Mutations in a nanobody designed against a NADAR domain protein

The target was a NADAR domain-containing protein from Gammaproteobacteria, of which the sequence used may represent a single domain. Its site was formed by loops and adjoining helix, and mixed acidic side chains with exposed nonpolar ones.

Target sequence: MRTETSVYVSMTDEENPLSTVSPQPFSLDDGEWPTAEHYVLAMQFEDPALRAEIRSVLDPQQARKLAKRHKRHLRSDWESVRRVYMTRAIYTRCLSHPASARALLETGDKRIVESSLYDYYWGCGRDGRGVNTYGEVLMDIREKLRSAGAVSPVPPASQTHAPPD

Starting nanobody sequence: EVQLVESGGRLVRTGGSLRLSCAASGFTFSSYVMGWFRQAPGKEREVVAAISSKGSYKWHADSVKGRFTISRDNAKNTVYLQMNSLKPEDTAVYYCAASKHYFPRPETVDYWGQGTQVTVSS

Backbone model:
């Protein structure tokens, strides 16, 4: 556990269970997703075939490259819906994986900051002036889990597997 | 020069367990996605499991989820398939595969092993 007043998360840190690339698979929208990153990348497009292709890629970095190849097909409303899709992915992951939920709750009341040098929407950017939307999503979900946990401290798990996918 | 050598296939009873190994040489193992395929008599070769080059991301076919587990040891240039709760329909030749693409499909596999026979008896 860190002793700082803020917790820093990189969305691309596969070792951090709070990242979007953490290999904690979950089911959402009639699909099984290897990572939250895969889900959010796929939701950039409305075409089910393209969503399935992105879902089938093992490495989220390669999934990102695939999505970039199809930029001309980006849905026109993406900027207005992307926070909702990220929230759905991370919340579903927490409900599917008790360890994911615990890692988030263990951040306590600390501010969570996405540490990207260049992403001013999801993170804070190089100068710290970005919106930190990913950090806000994490903090919102943390509070939602506390409200649910006041009644039941551990979500039931039908499987306790590390990440088959 | 490139070799993928499977081992561990044998006859086992239904409900039994088996571990397959695939030793790799002749290429930079840690830069490849590895997969296990199987081919039953009269059927097409199908991917059973895949694992990313660092081992962080794994995939298993629905027919084997919860029963089979792929893993790799990059220090030993070896990929494994742990097979539990075996069923007669798991009977097949199992092939190790290496691919530089993001998912090992028959058309994207760069190197194939020779295969190892797994037979599951009633």

Residues are numbered sequentially along each chain, not by an antibody scheme. All structures and effects on binding were computed, and none was measured. Each variant was made from the best design so far, the incumbent, and compared with it.

In the starting model, the binder's CDR2 engaged target Glu14 through a salt bridge from Lys54 and hydrogen bonds from Ser56 and Tyr57. Tyr57 also lay against target Glu14, Pro23, Thr35, Leu58 and Pro60 and hydrogen-bonded to the backbone of Val21. In CDR3, Tyr102 rested on target Val57 and Gln62 and shared a main-chain hydrogen bond with Leu58, while binder Phe103 packed against that leucine and binder Arg105 hydrogen-bonded to target Ser56. Framework Lys65 formed a salt bridge with target Glu32.

The CDR3 mutation Y102S ranked worse than the starting design. The tyrosine had covered target Val57 and Gln62, and with serine there the nanobody could not be placed reliably. Serine can in principle make the same main-chain hydrogen bond, so the lost ring was the likelier cause.

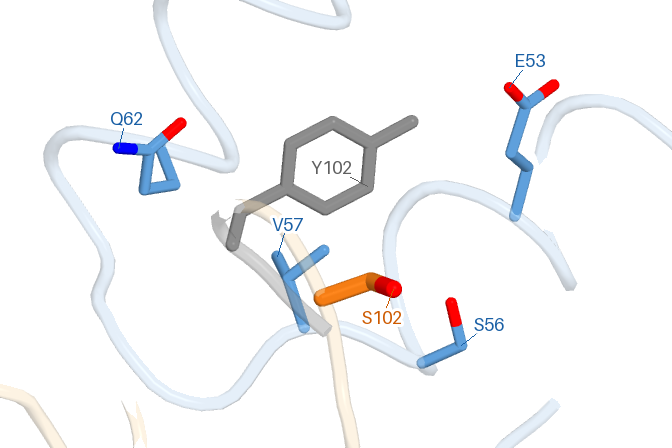
Y102S is shown with target Glu53, Ser56, Val57 and Gln62, with the old side chain in gray, the new one in orange and target residues in blue. These views use one predicted model apiece and draw its polar contacts as dashes; the text goes by what most predictions agree on, which may be fewer bonds.

S52D, in CDR2, was strongly disfavored by the calculation. Ser52 had only grazed target Leu58, and the aspartate variant had no well-defined binding mode. A carboxylate is costly to shield from water and may have been poorly tolerated beside a leucine.

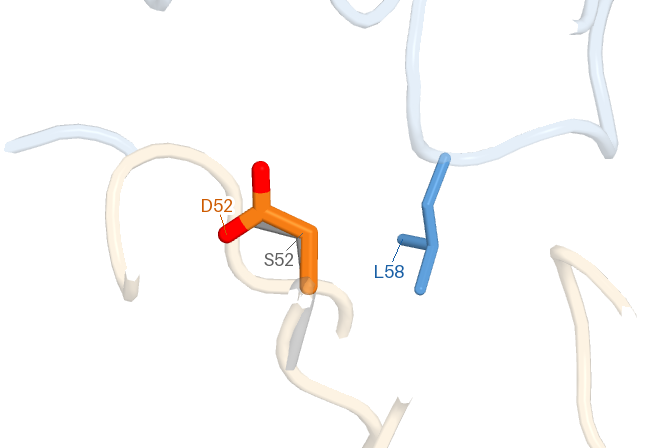
S52D is shown near target Leu58, with the variant superimposed on the earlier design's pose.

T108N, in CDR3, ranked better and became the incumbent. Neither threonine nor asparagine made a persistent contact with the target, although binder Tyr57 gained packing against target Asp59. An indirect effect on the seating of the loops was possible, but local contacts did not explain the gain.

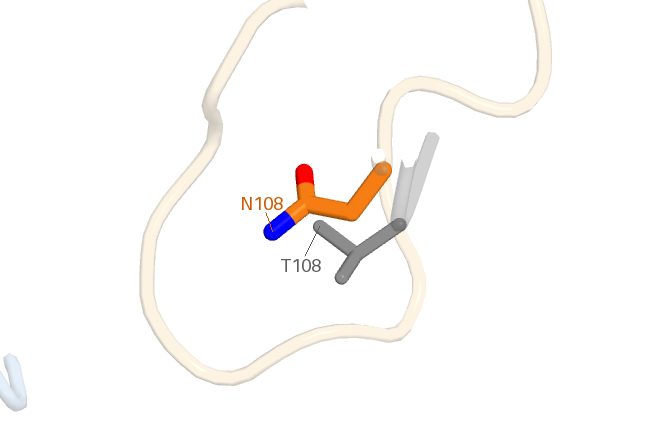
T108N is shown with no target residue close enough to be drawn.

Y102S, repeated on the T108N background, was expected to reduce affinity sharply. In this incumbent the tyrosine hydrogen-bonded to target Glu53, lay against Val57 and kept its main-chain bond to Leu58. Serine again left the docking uncertain, probably because it was too short to replace the side-chain contacts.

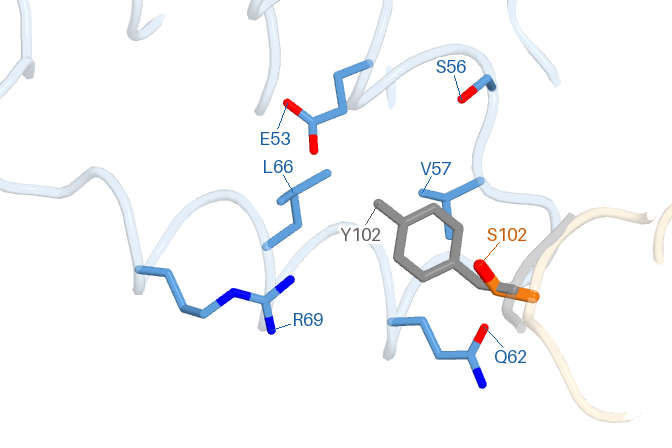
Y102S is shown with target Glu53, Ser56, Val57, Gln62, Leu66 and Arg69.

With K54Y in CDR2, the nanobody was much less likely to bind, by the model. The lysine had paired with target Glu14, and no dependable complex emerged without it. A neutral tyrosine cannot form a salt bridge, which suggested that the charge mattered, though the added bulk may also have hurt.

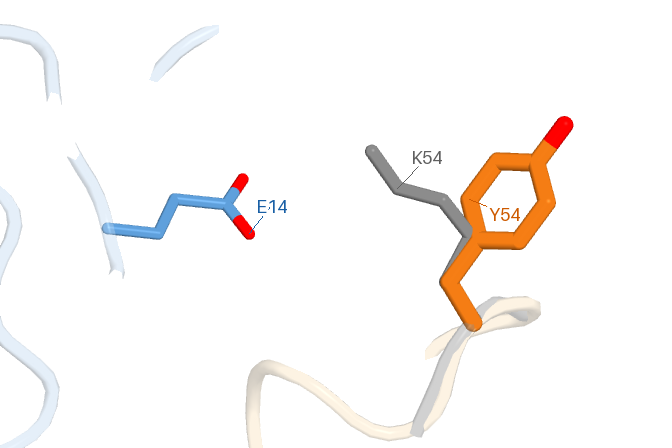
K54Y is shown near target Glu14, with the variant overlaid on the earlier design's pose.

W59M, also in CDR2, ranked far worse. Trp59 had made only marginal contact with target Leu58, yet the methionine variant could not be positioned with confidence. So light a contact did not account for the loss; the indole may instead have supported neighboring binder residues.

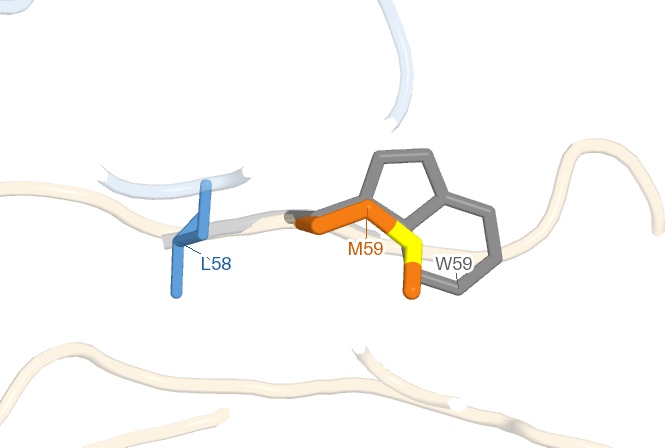
W59M is shown beside target Leu58.

The calculation strongly disfavored Y57F in CDR2. The incumbent's tyrosine nestled among target Glu14, Pro23, Thr35, Leu58, Asp59 and Pro60 and hydrogen-bonded to the Val21 backbone, whereas phenylalanine gave no reliable arrangement. Because the two differ only by a hydroxyl, that group and its hydrogen bond appeared essential to the modelled fit.

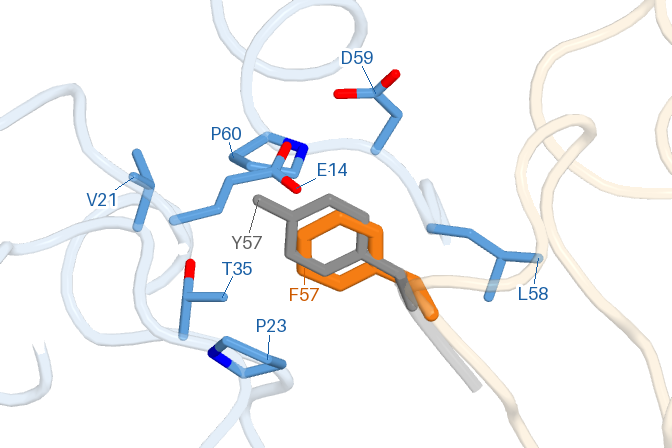
Y57F is shown with target Glu14, Val21, Pro23, Thr35, Leu58, Asp59 and Pro60.

Y57A was expected to reduce affinity greatly. Alanine removed both the hydroxyl and the ring that had contacted target Pro23, Leu58 and their neighbors, and the complex became poorly defined. A methyl group presumably left this part of the site unfilled.

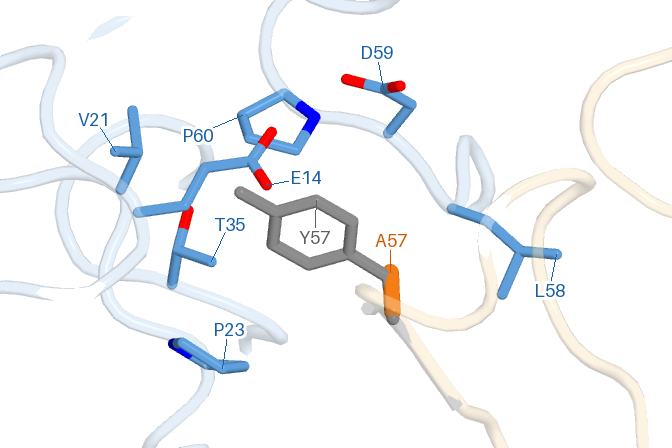
Y57A is superimposed on the earlier design's pose, with target Glu14, Val21, Pro23, Thr35, Leu58, Asp59 and Pro60.

The Y57R variant ranked far worse than the incumbent. No convincing binding mode replaced the one built around the tyrosine. Arginine is large and can donate hydrogen bonds, but its flexible, charged side chain probably suited the proline and leucine surfaces poorly. Together, the substitutions here pointed to a need for a hydroxyl held on a rigid ring.

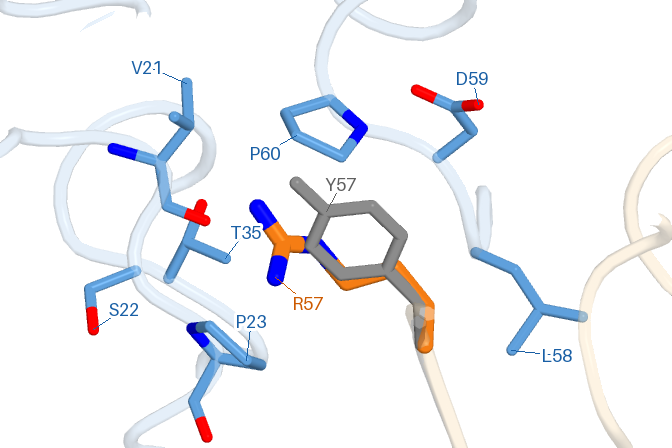
Y57R is overlaid on the earlier design's pose, with target Val21, Ser22, Pro23, Thr35, Leu58, Asp59 and Pro60.

In CDR3, Y102M made binding much less likely, by the model. The tyrosine had combined packing on target Val57 with a hydrogen bond to Glu53, and the methionine variant found no trustworthy placement. As neither a small polar residue nor a flexible nonpolar one had served, the position seemed to need the shape and reach of tyrosine.

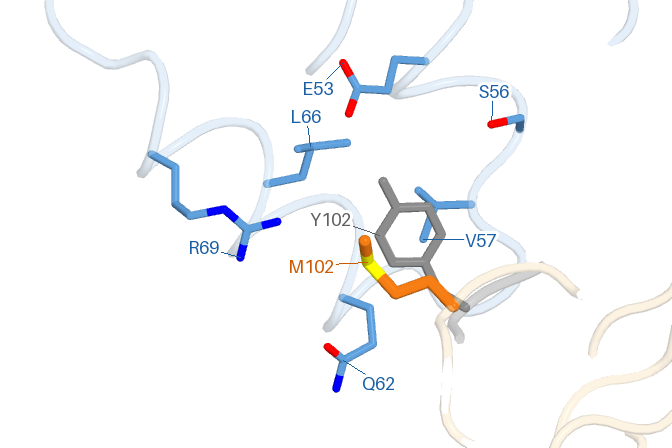
Y102M is shown with target Glu53, Ser56, Val57, Gln62, Leu66 and Arg69.

A50I, in CDR2, was heavily disfavored by the calculation. The alanine methyl sat against target Leu58, while isoleucine left the binder's orientation unresolved. A larger hydrophobic residue helps only where there is room, and this branched one probably crowded the leucine or the binder's own side chains.

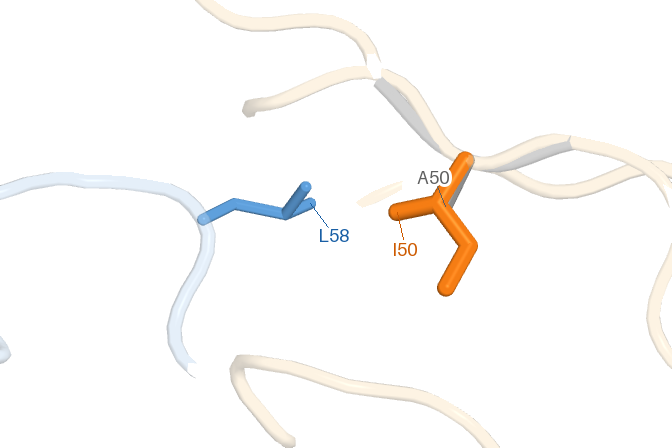
A50I is shown near target Leu58, with the variant laid over the earlier design's pose.

The CDR2 mutation S56G ranked about the same as the incumbent and was not kept. The serine's hydrogen bond to target Glu14 disappeared, and glycine merely brushed target Pro23. Binder Ala50 also lost its contact with target Leu58, and binder Lys54 its salt bridge to Glu14. The contacts did not explain why these losses were tolerated, and the result cautioned against attributing the K54Y outcome to the salt bridge alone.

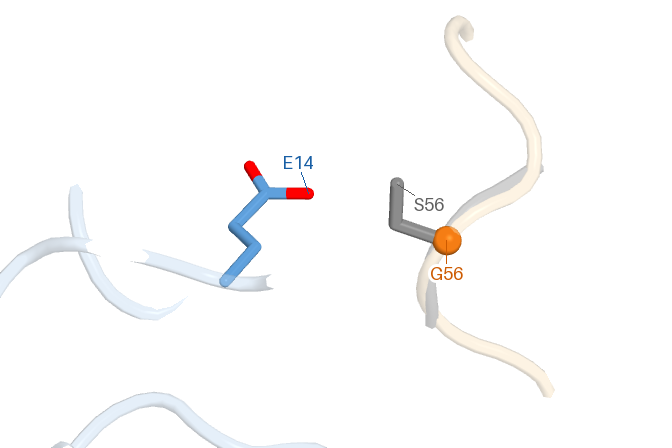
S56G is shown beside target Glu14.

V33N, in CDR1, was expected to enhance affinity and joined T108N in the incumbent. Valine had scarcely reached target Leu58, whereas asparagine packed against it. The closer fit plausibly explained the gain, since a polar side chain can also supply packing surface. Binder Tyr102 meanwhile lost its hydrogen bond to target Glu53, suggesting that this bond was dispensable.

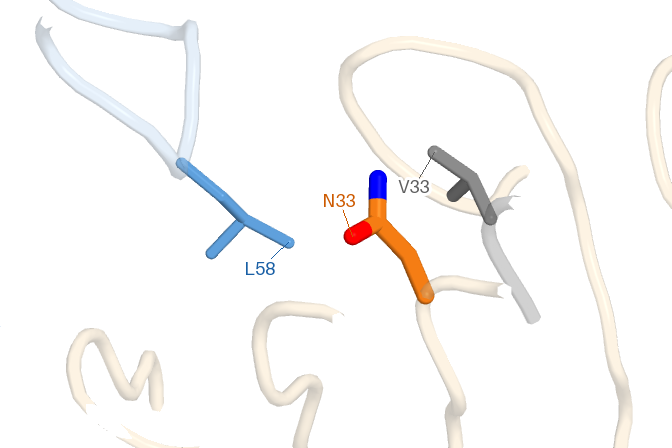
V33N is shown beside target Leu58.

S56Y was favored by the calculation and was carried forward with V33N and T108N. In place of the serine's hydrogen bond to target Glu14, the tyrosine lay against Glu14 and Glu15 and hydrogen-bonded to Glu15. A ring can cover the methylene groups of glutamate while its hydroxyl reaches a polar partner. Since glycine had done about as well as serine, the benefit probably came from this added contact.

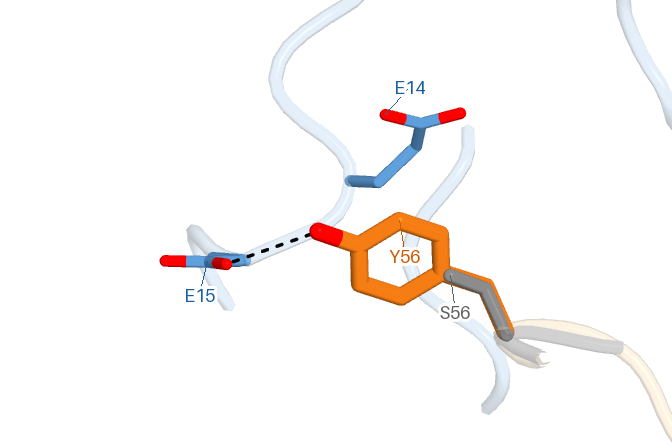
S56Y is shown with target Glu14 and Glu15.

A50I, introduced into this new incumbent, again ranked far worse. Ala50 still contacted target Leu58, and isoleucine once more yielded no credible complex. The intervening mutations had apparently made no room for a larger residue.

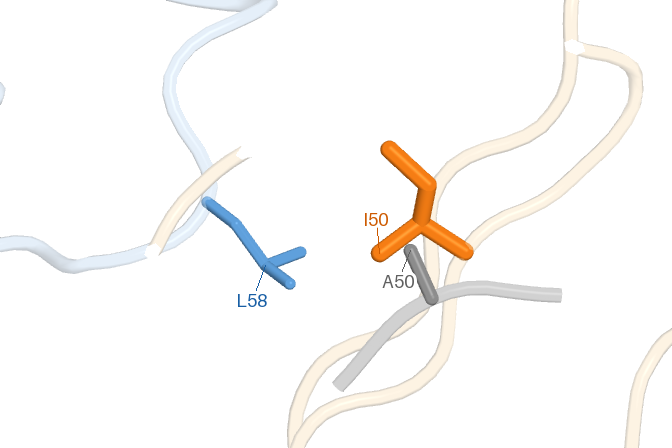
A50I is shown beside target Leu58.

The CDR3 variant F103L was far less likely to bind, by the model. Phenylalanine had packed against target Leu58, but the new leucine contacted target Ser56 instead. Hydrophobic character alone thus seemed insufficient, and the longer, flatter ring was probably needed to reach Leu58.

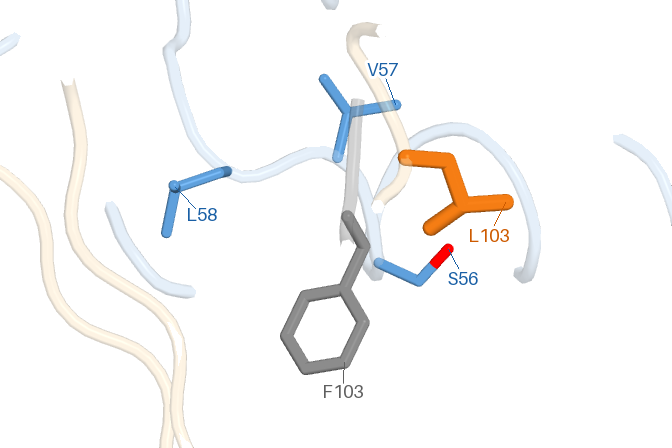
F103L is shown with target Ser56, Val57 and Leu58.

The best design overall was V33N/S56Y/T108N, which ranked far better than the start and had a confidently predicted interface.

Final nanobody sequence: EVQLVESGGRLVRTGGSLRLSCAASGFTFSSYNMGWFRQAPGKEREVVAAISSKGYYKWHADSVKGRFTISRDNAKNTVYLQMNSLKPEDTAVYYCAASKHYFPRPENVDYWGQGTQVTVSS

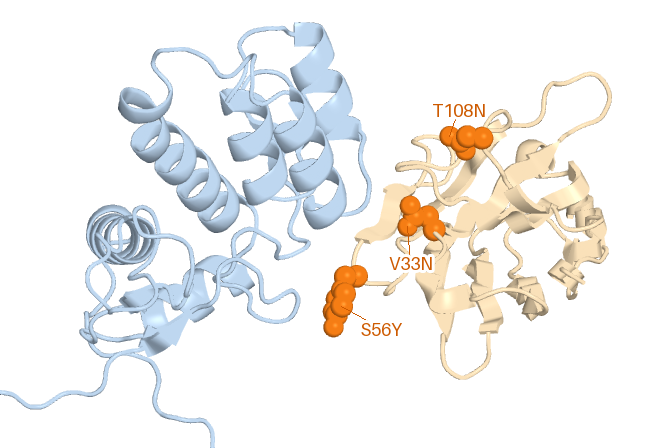
The final complex is shown with the target in pale blue, the binder in pale orange and the side chains changed by V33N/S56Y/T108N as orange spheres.

Overall, the predictions favored a binder that surrounded target Leu58 with closely fitted side chains: asparagine at position 33, a small alanine at 50, tyrosine at 57 and phenylalanine at 103. Binder Tyr57 appeared to need its hydroxyl as well as its ring, to reach the backbone of target Val21. Tyrosine was also preferred at 102, where in the final model it packed against target Val57, Gln62 and Leu66, hydrogen-bonded to Arg69 and kept the main-chain bond to Leu58. The target's acidic Glu14 and Glu15 were best met by binder Lys54 and Tyr56, and asparagine was favored at 108 without any steady contact. The predictions argued against bulk at binder position 50, negative charge at 52, exchanging Lys54 for tyrosine, and replacing the aromatic residues at 57, 59, 102 or 103, even by changes as modest as Y57F or F103L.